The target is a stress-response A/B barrel domain-containing protein from Rhodospirillales, possibly just one domain of it. The site spans a helical stretch, a strand and the loops nearby, and the binder is a nanobody.

Target sequence: MAKINHVVLFGWTAEATEHQKQACAEALAGLKAIIPGLLAYSGGDQNSPEAPGQGIDFGFVMTFTDAAARDAYLPHPDHQRVIREFIAPILRQVQVFDYALTD

Starting nanobody: QVQLVETGGGLVQAGGSLRLSCVASGGTGTPENLGWFRQAPGKERDFVAGIFSALPGTYYQDSVKGRFTISRDNAKNTVYLQMNSLKPEDTAVYYCKAGVKRPGSSSRLYEVWGRGTLVTVSS

Predicted starting complex, target first:
Amino acid sequence: MAKINHVVLFGWTAEATEHQKQACAEALAGLKAIIPGLLAYSGGDQNSPEAPGQGIDFGFVMTFTDAAARDAYLPHPDHQRVIREFIAPILRQVQVFDYALTD
Amino acid sequence: QVQLVETGGGLVQAGGSLRLSCVASGGTGTPENLGWFRQAPGKERDFVAGIFSALPGTYYQDSVKGRFTISRDNAKNTVYLQMNSLKPEDTAVYYCKAGVKRPGSSSRLYEVWGRGTLVTVSS
């Protein structure tokens, strides 16, 4: 079964504080210790010189053992809690791109 | 220019219900990433409920979960907030927010806010 990268890109609201953004980043990173089959997490602030005008402020990549692990993550209570408490309150824009890894 | 107009606010007794509507006009396409926020006296504007294009389902602040329901009608470009079992602490000005794209623009969404509608819940 191929590993899956789950790539998510966020734009934050203008009202989002640095504290809210930091708490969100930490909550997302913390999911690695909780979510079954989540092998790796990498996230950070937008810093590309090619990004002006795209409205993307933060992004992450999660690597899952397989598609079944990714599918179980989507409705997982702890994932939904992070969305509800940390993401939705500051969310302006979100884009998702998932792909399977080849060896 | 896209405009958002909220209606449905008013005075209601604790335990009562109100339905807020937010109508989007003046733009092309469907507004995205819809939300309701509220600002109580002396407080910052707070998230209440949201629908997000890339996320399944609907999202709520914990204090309103189970009592409030956000929904949308794309044919009418309208977002609703059904507020049941209202409490005095729900008293606030309620704002609708949407993400919109400029005509011929990039993928960036710009935030548009309504003017707000006052909800007062008396004890």

All structures and binding outcomes here are computed, not measured. Numbering runs sequentially along each chain rather than by an antibody scheme. Each variant edits the template, meaning the best nanobody so far.

At the start, binder Phe47, Phe52 and Tyr59 cover a nonpolar patch formed by target Ile83, Ala88, Pro89 and Leu91. Binder Asn33, in CDR1, and the CDR3 backbone at Ser107 and Leu109 make hydrogen bonds along the strand carrying target Arg92 and Gln93.

## Positions 58, 99 and 108

Is binding better after Thr58 to Pro, Gly99 to Ser and Arg108 to Glu, or not?

Result: Better, the prediction says, and this becomes the template. Ser99 adds a hydrogen bond to the backbone of target Arg92, while Glu108 removes a positive charge from beside that arginine. Position 58 has no steady contact either way, but neighbouring Tyr59 gains a hydrogen bond to target Gln80. The new bonds and reduced repulsion plausibly help, though no single edit can take the credit.

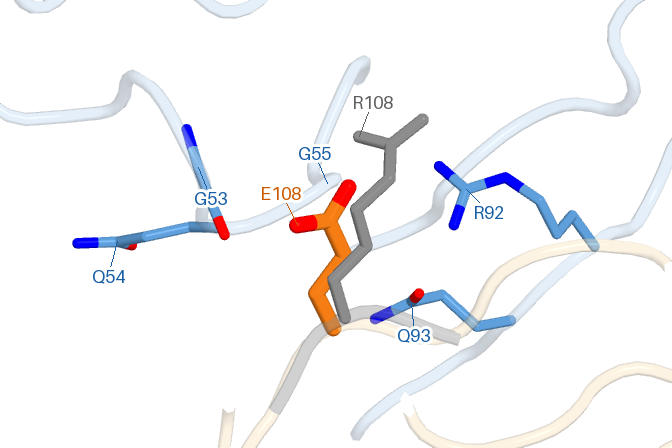
Arg108 to Glu, with the old side chain gray, the new one orange, and target Gly53, Gln54, Gly55, Arg92 and Gln93 blue. Each close-up shows one of several predicted models, with close polar atoms joined by dashes; the description keeps to bonds found in a majority of the models.

## Position 107

Is Ser107 to Asn something we would regret ordering?

Result: Not really; predicted binding is about the same, and the template stays. Ser107 hydrogen-bonds through its backbone to target Gln93, whereas Asn only grazes target Gln93 and Gln95. That bond alone seems dispensable.

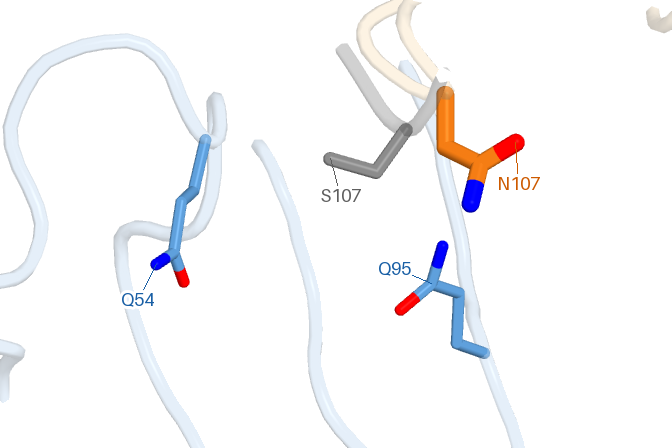
Ser107 to Asn, with target Gln54 and Gln95.

## Position 56

Does Pro56 to Gln cost us anything in binding?

Result: No, modelled binding improves, and the edit is kept. Both residues merely brush target Gln80. Elsewhere, binder Ala54 regains contact with target Val94, and binder Lys97 hydrogen-bonds to the backbone of target Leu91. Removing a rigid proline may let CDR2 settle differently.

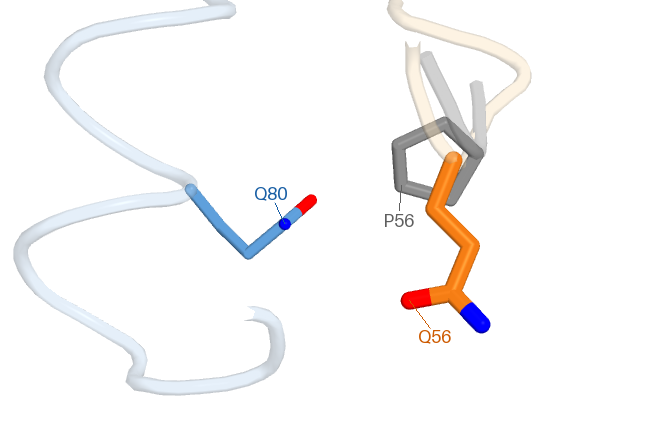
Pro56 to Gln, with target Gln80.

## Position 99

Is binding better after Ser99 to Tyr?

Result: No, it is predicted to be far worse, so Ser stays. Serine hydrogen-bonds to the backbone of target Arg92, but with tyrosine the nanobody cannot be placed reliably. The ring is probably too large for a spot so near the target's main chain.

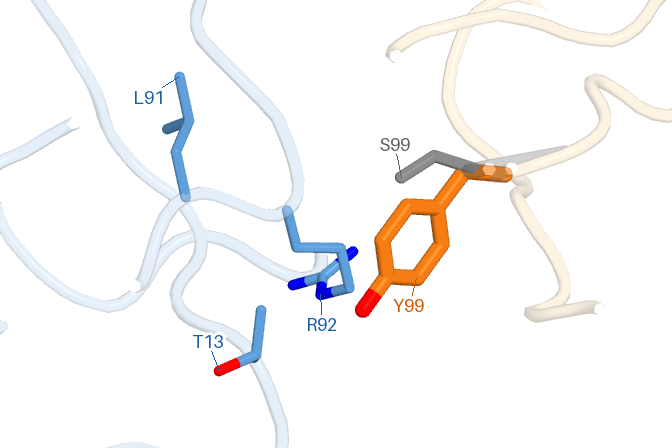
Ser99 to Tyr, with target Thr13, Leu91 and Arg92.

## Position 111

Would we regret ordering Glu111 to Tyr?

Result: Probably; computed binding is far worse, and Glu stays. Both residues lie against target Thr13 and Arg92 and hydrogen-bond to the backbone of target Ala14. Tyr even replaces an apparent repulsion from target Glu15 with packing and a hydrogen bond. The only contact lost is between binder Glu108 and target Gly53, so the contacts do not explain so large a drop.

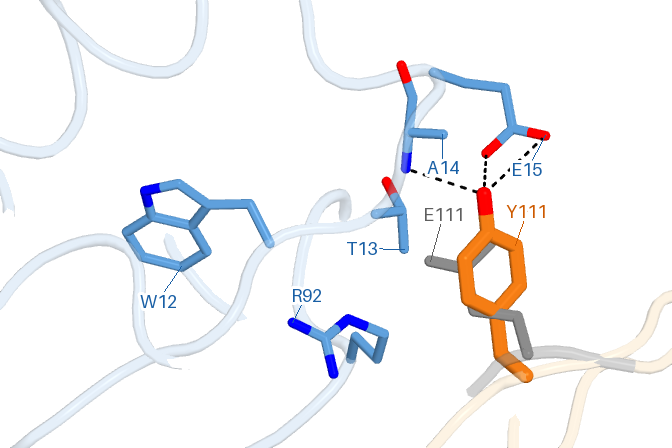
Glu111 to Tyr, with target Trp12, Thr13, Ala14, Glu15 and Arg92.

## Positions 33, 59 and 97

Do Asn33 to Tyr, Tyr59 to Ile and Lys97 to Asn cost us anything?

Result: Yes, a great deal of predicted binding, and the variant is dropped. In the template, Asn33 and Lys97 bond to the backbone of target Arg92 and Leu91 respectively, while Tyr59 rests on target Gln80, Ile83 and Arg84. The variant gives no trustworthy complex, and we cannot divide the blame among its edits.

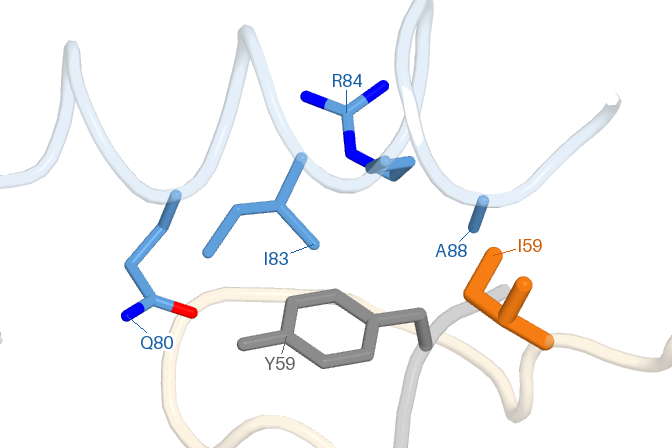
Tyr59 to Ile, with target Gln80, Ile83, Arg84 and Ala88.

## Positions 52, 59 and 108

After Phe52 to Pro, Tyr59 to Leu and Glu108 to Lys, is binding better or not?

Result: Not; the prediction is far worse, and the template stands. How this variant would sit is uncertain. It removes two rings from the nonpolar patch and restores a positive charge at position 108, where Glu lies along target Gly53 to Gly55. Proline could also distort CDR2, and any of these might contribute.

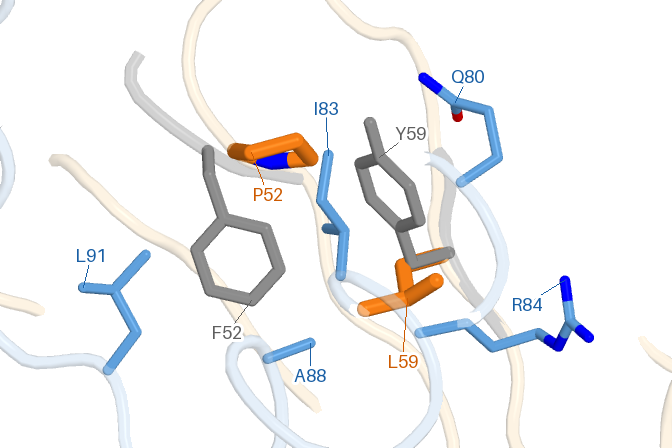
Tyr59 to Leu and Phe52 to Pro, overlaid on the template's pose, with target Gln80, Ile83, Arg84, Ala88 and Leu91.

## Positions 54 and 109

Is Ala54 to Pro with Leu109 to Glu an order we would regret?

Result: Probably; modelled binding weakens, and neither edit is kept. Leu109 bonds through its backbone to target Arg92 and Gln93; Glu instead makes a salt bridge to the first and a hydrogen bond to the second. Position 54 shifts from target Val94 to Val96, and binder Ser107 loses its backbone bond to target Gln93. The salt bridge may be a poor trade for backbone bonding, though the proline could also be responsible.

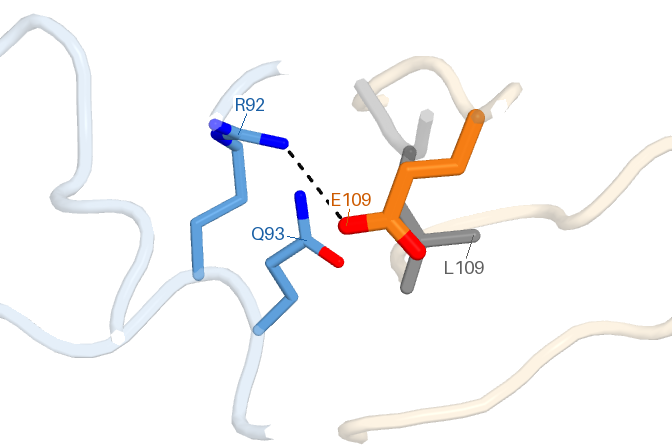
Leu109 to Glu, with target Arg92 and Gln93.

## Positions 99 and 110

Is there a cost to Ser99 to Thr together with Tyr110 to Glu?

Result: Yes, predicted binding falls, so the template is unchanged. Thr99 keeps the bond to the backbone of target Arg92 and adds packing there, while position 110 loses its faint contact with that residue. Binder Ser107 and Glu108 also lose contacts, suggesting that one or both edits shift CDR3.

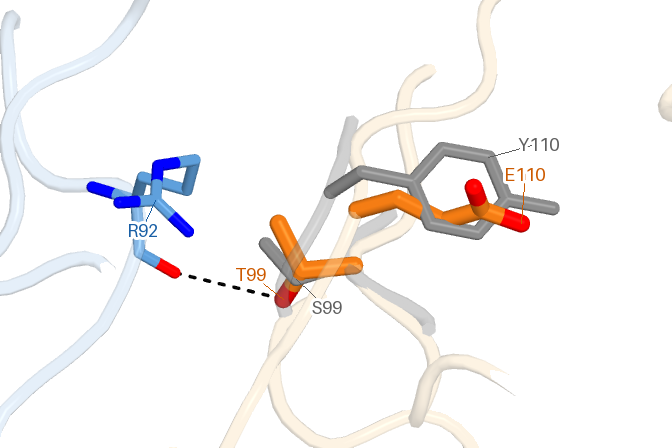
Ser99 to Thr and Tyr110 to Glu, with target Arg92.

## Position 102

Is binding better after Arg102 to Pro, or not?

Result: Better, yes, as computed, and Pro joins the template. Neither residue makes steady contact with the target. Binder Lys97 trades its bond to target Leu91 for a salt bridge with target Glu15, and binder Ser99 now packs against target Arg92, though contacts with target Val94 and Gly53 go. Proline may stiffen CDR3 in a useful shape.

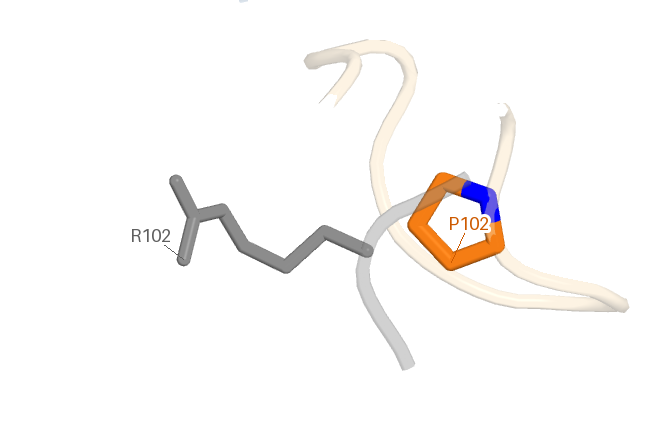
Arg102 to Pro, with the old binder overlaid on the new pose and no target residue near enough to draw.

## Positions 34 and 53

Would we be sorry to have ordered Leu34 to Met and Ser53 to Ala?

Result: No, expected binding improves, and both carry forward. Neither position engages the target before or after, so contacts offer no explanation. Better internal support for CDR1 or CDR2 is one possibility.

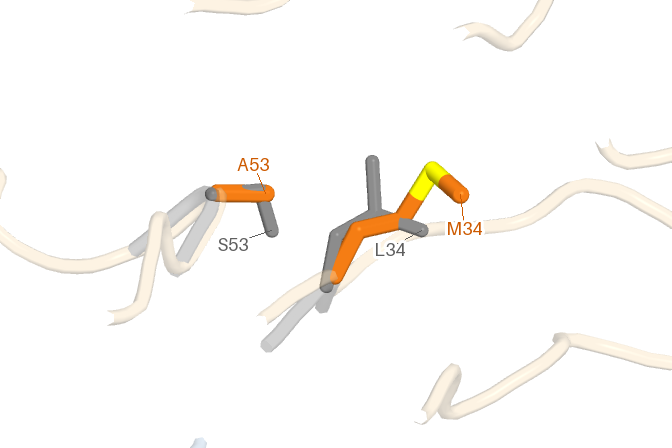
Leu34 to Met and Ser53 to Ala, with no target residue near enough to draw.

## Position 52

Does Phe52 to Met cost us any binding?

Result: Yes, the prediction is worse, and Phe stays. Met reaches the same target residues, Ala88 and Leu91, but a flexible chain may cover them less well than a flat ring. Farther off, binder Lys97 gains contact with target Thr13, and binder Ser107 loses a hydrogen bond to the backbone of target Gln54.

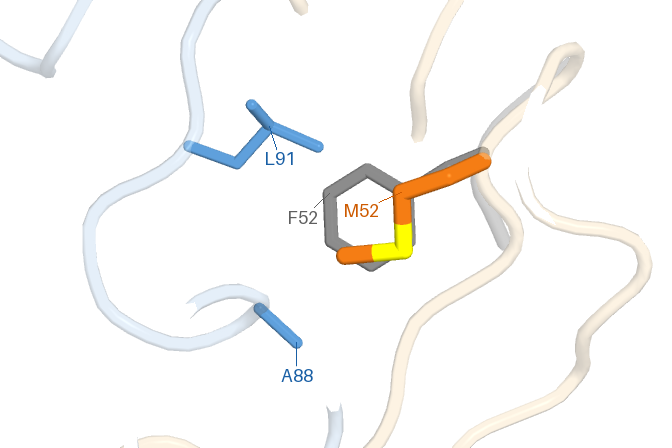
Phe52 to Met, with target Ala88 and Leu91.

## Position 111 again

On this newer template, is binding better after Glu111 to Tyr?

Result: No, it is again computed to be far worse, and Glu remains. Glu still meets target Thr13, Ala14 and Arg92, while the Tyr variant now has no dependable placement. Two large losses suggest that this position suits Glu much better than a bulky ring, despite nearby target Glu15.

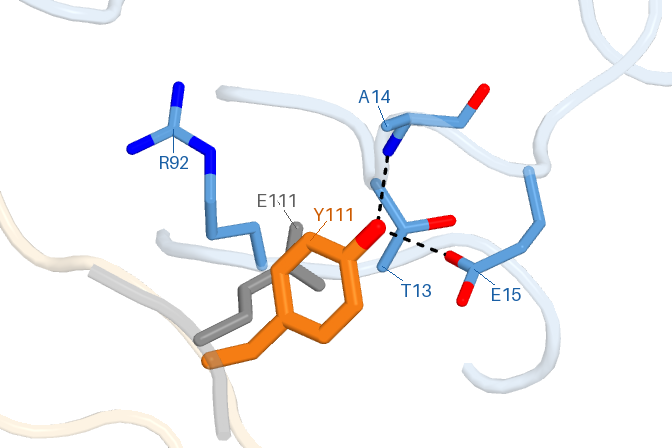
Glu111 to Tyr, with target Thr13, Ala14, Glu15 and Arg92.

## Position 107 again

Would we regret ordering Ser107 to Asn on the current template?

Result: Not really; modelled binding is about level, and we keep Ser. This time Asn retains the backbone bond to target Gln93 but gives up serine's bond to the backbone of target Gln54. Neither bond appears decisive on its own.

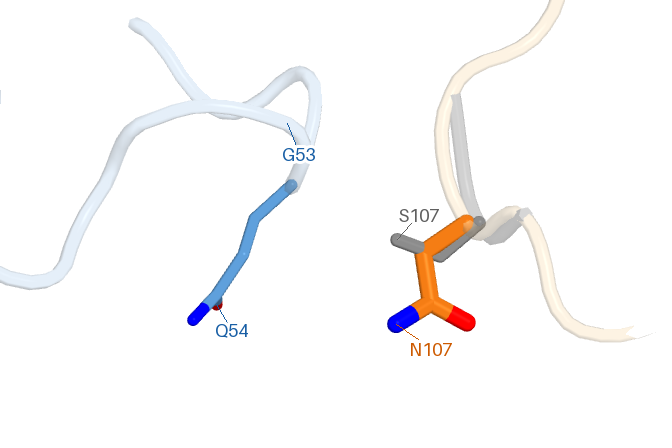
Ser107 to Asn, with target Gly53 and Gln54.

## Positions 59, 107 and 111

Do we pay anything for Tyr59 to Arg, Ser107 to Trp and Glu111 to Ser?

Result: Yes, predicted binding drops steeply, and none is kept. No reliable arrangement emerges, so we reason from the template. Arg59 would bring a positive charge near target Arg84, Trp107 might crowd target Gln54 and Gln93, and Ser111 may be too short for glutamate's contacts. Their separate effects are unknown.

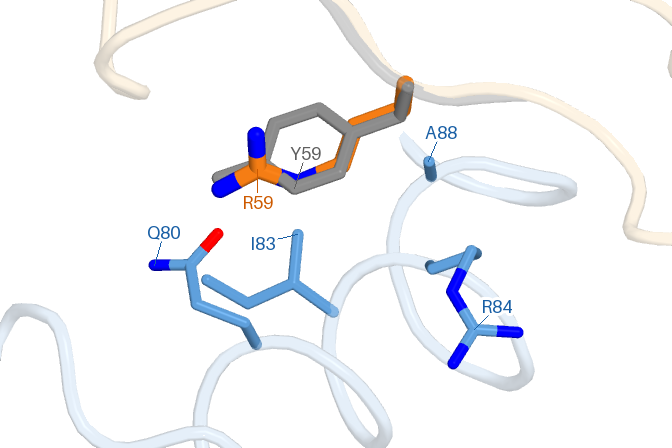
Tyr59 to Arg, overlaid on the template's pose, with target Gln80, Ile83, Arg84 and Ala88.

## Position 59

Is binding better after Tyr59 to Thr alone, or not?

Result: Not; it is predicted to be far worse, and Tyr stays. Thr still touches target Arg84 and Ala88, but loses the hydrogen bond to target Gln80 and the packing against target Gln80 and Ile83. Binder Leu55 also leaves target Val94. Spanning this helix seems to take tyrosine's long ring, perhaps with its hydroxyl, which fits the losses in the variants carrying Ile, Leu or Arg here.

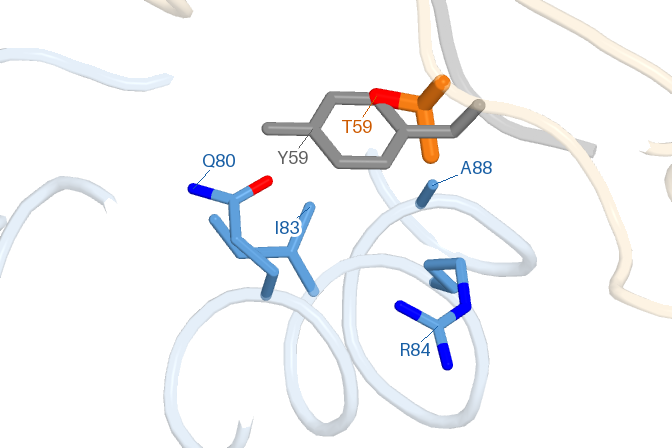
Tyr59 to Thr, with target Gln80, Ile83, Arg84 and Ala88.

## Position 97

Is Lys97 to Leu something we would regret ordering?

Result: Probably; computed binding falls sharply, and Lys stays. Lysine forms a salt bridge with target Glu15, whereas leucine makes no lasting contact. Binder Arg45 pairs with that glutamate instead, but binder Tyr59 and Ser107 lose contacts. The positive charge seems to matter at this particular spot, perhaps because binder Glu111 also lies close to target Glu15.

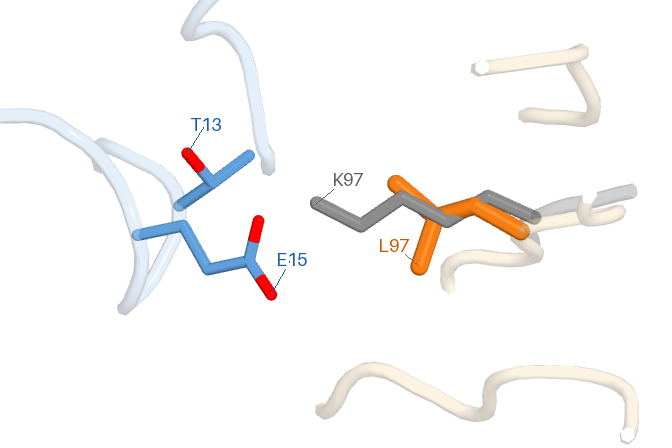
Lys97 to Leu, with target Thr13 and Glu15.

## What this target wants

The best design carries Leu34 to Met, Ser53 to Ala, Pro56 to Gln, Thr58 to Pro, Gly99 to Ser, Arg102 to Pro and Arg108 to Glu. It is predicted to bind far better than the start, and its interface is modelled with confidence.

Final nanobody: QVQLVETGGGLVQAGGSLRLSCVASGGTGTPENMGWFRQAPGKERDFVAGIFAALQGPYYQDSVKGRFTISRDNAKNTVYLQMNSLKPEDTAVYYCKASVKPPGSSSELYEVWGRGTLVTVSS

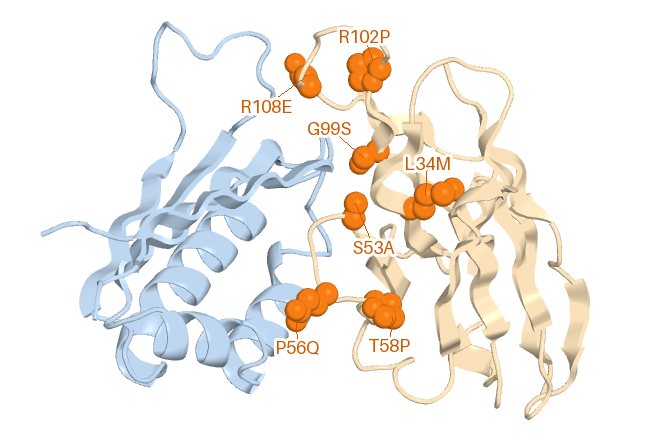
The whole final complex, with the target pale blue, the binder pale orange and side chains that differ from the start as orange spheres.

The predictions favor aromatic cover for the helix and adjoining loop: binder Tyr59 across target Gln80, Ile83, Arg84 and Ala88, and binder Phe52 on target Ala88 and Leu91. Binder Phe47 and Leu55 extend this nonpolar face, though neither is tested.

Along target Arg92 and Gln93, they favor hydrogen bonding from a small Ser at binder position 99, alongside Asn33 and the backbone of Leu109. Binder position 107 accepts Ser or Asn, and Glu at 108 avoids a like charge near target Arg92, although its effect is never isolated. Around target Thr13 to Glu15, they favor binder Lys97 together with Glu111. Edits with little or no target contact, such as Gln56 and Pro102, can also help, presumably through loop shape.

The predictions argue against removing the rings at binder positions 52 and 59, putting tyrosine at 99 or 111, or making 97 nonpolar. They also caution against judging by contacts alone, since a variant can gain a hydrogen bond or salt bridge and still be predicted to bind worse.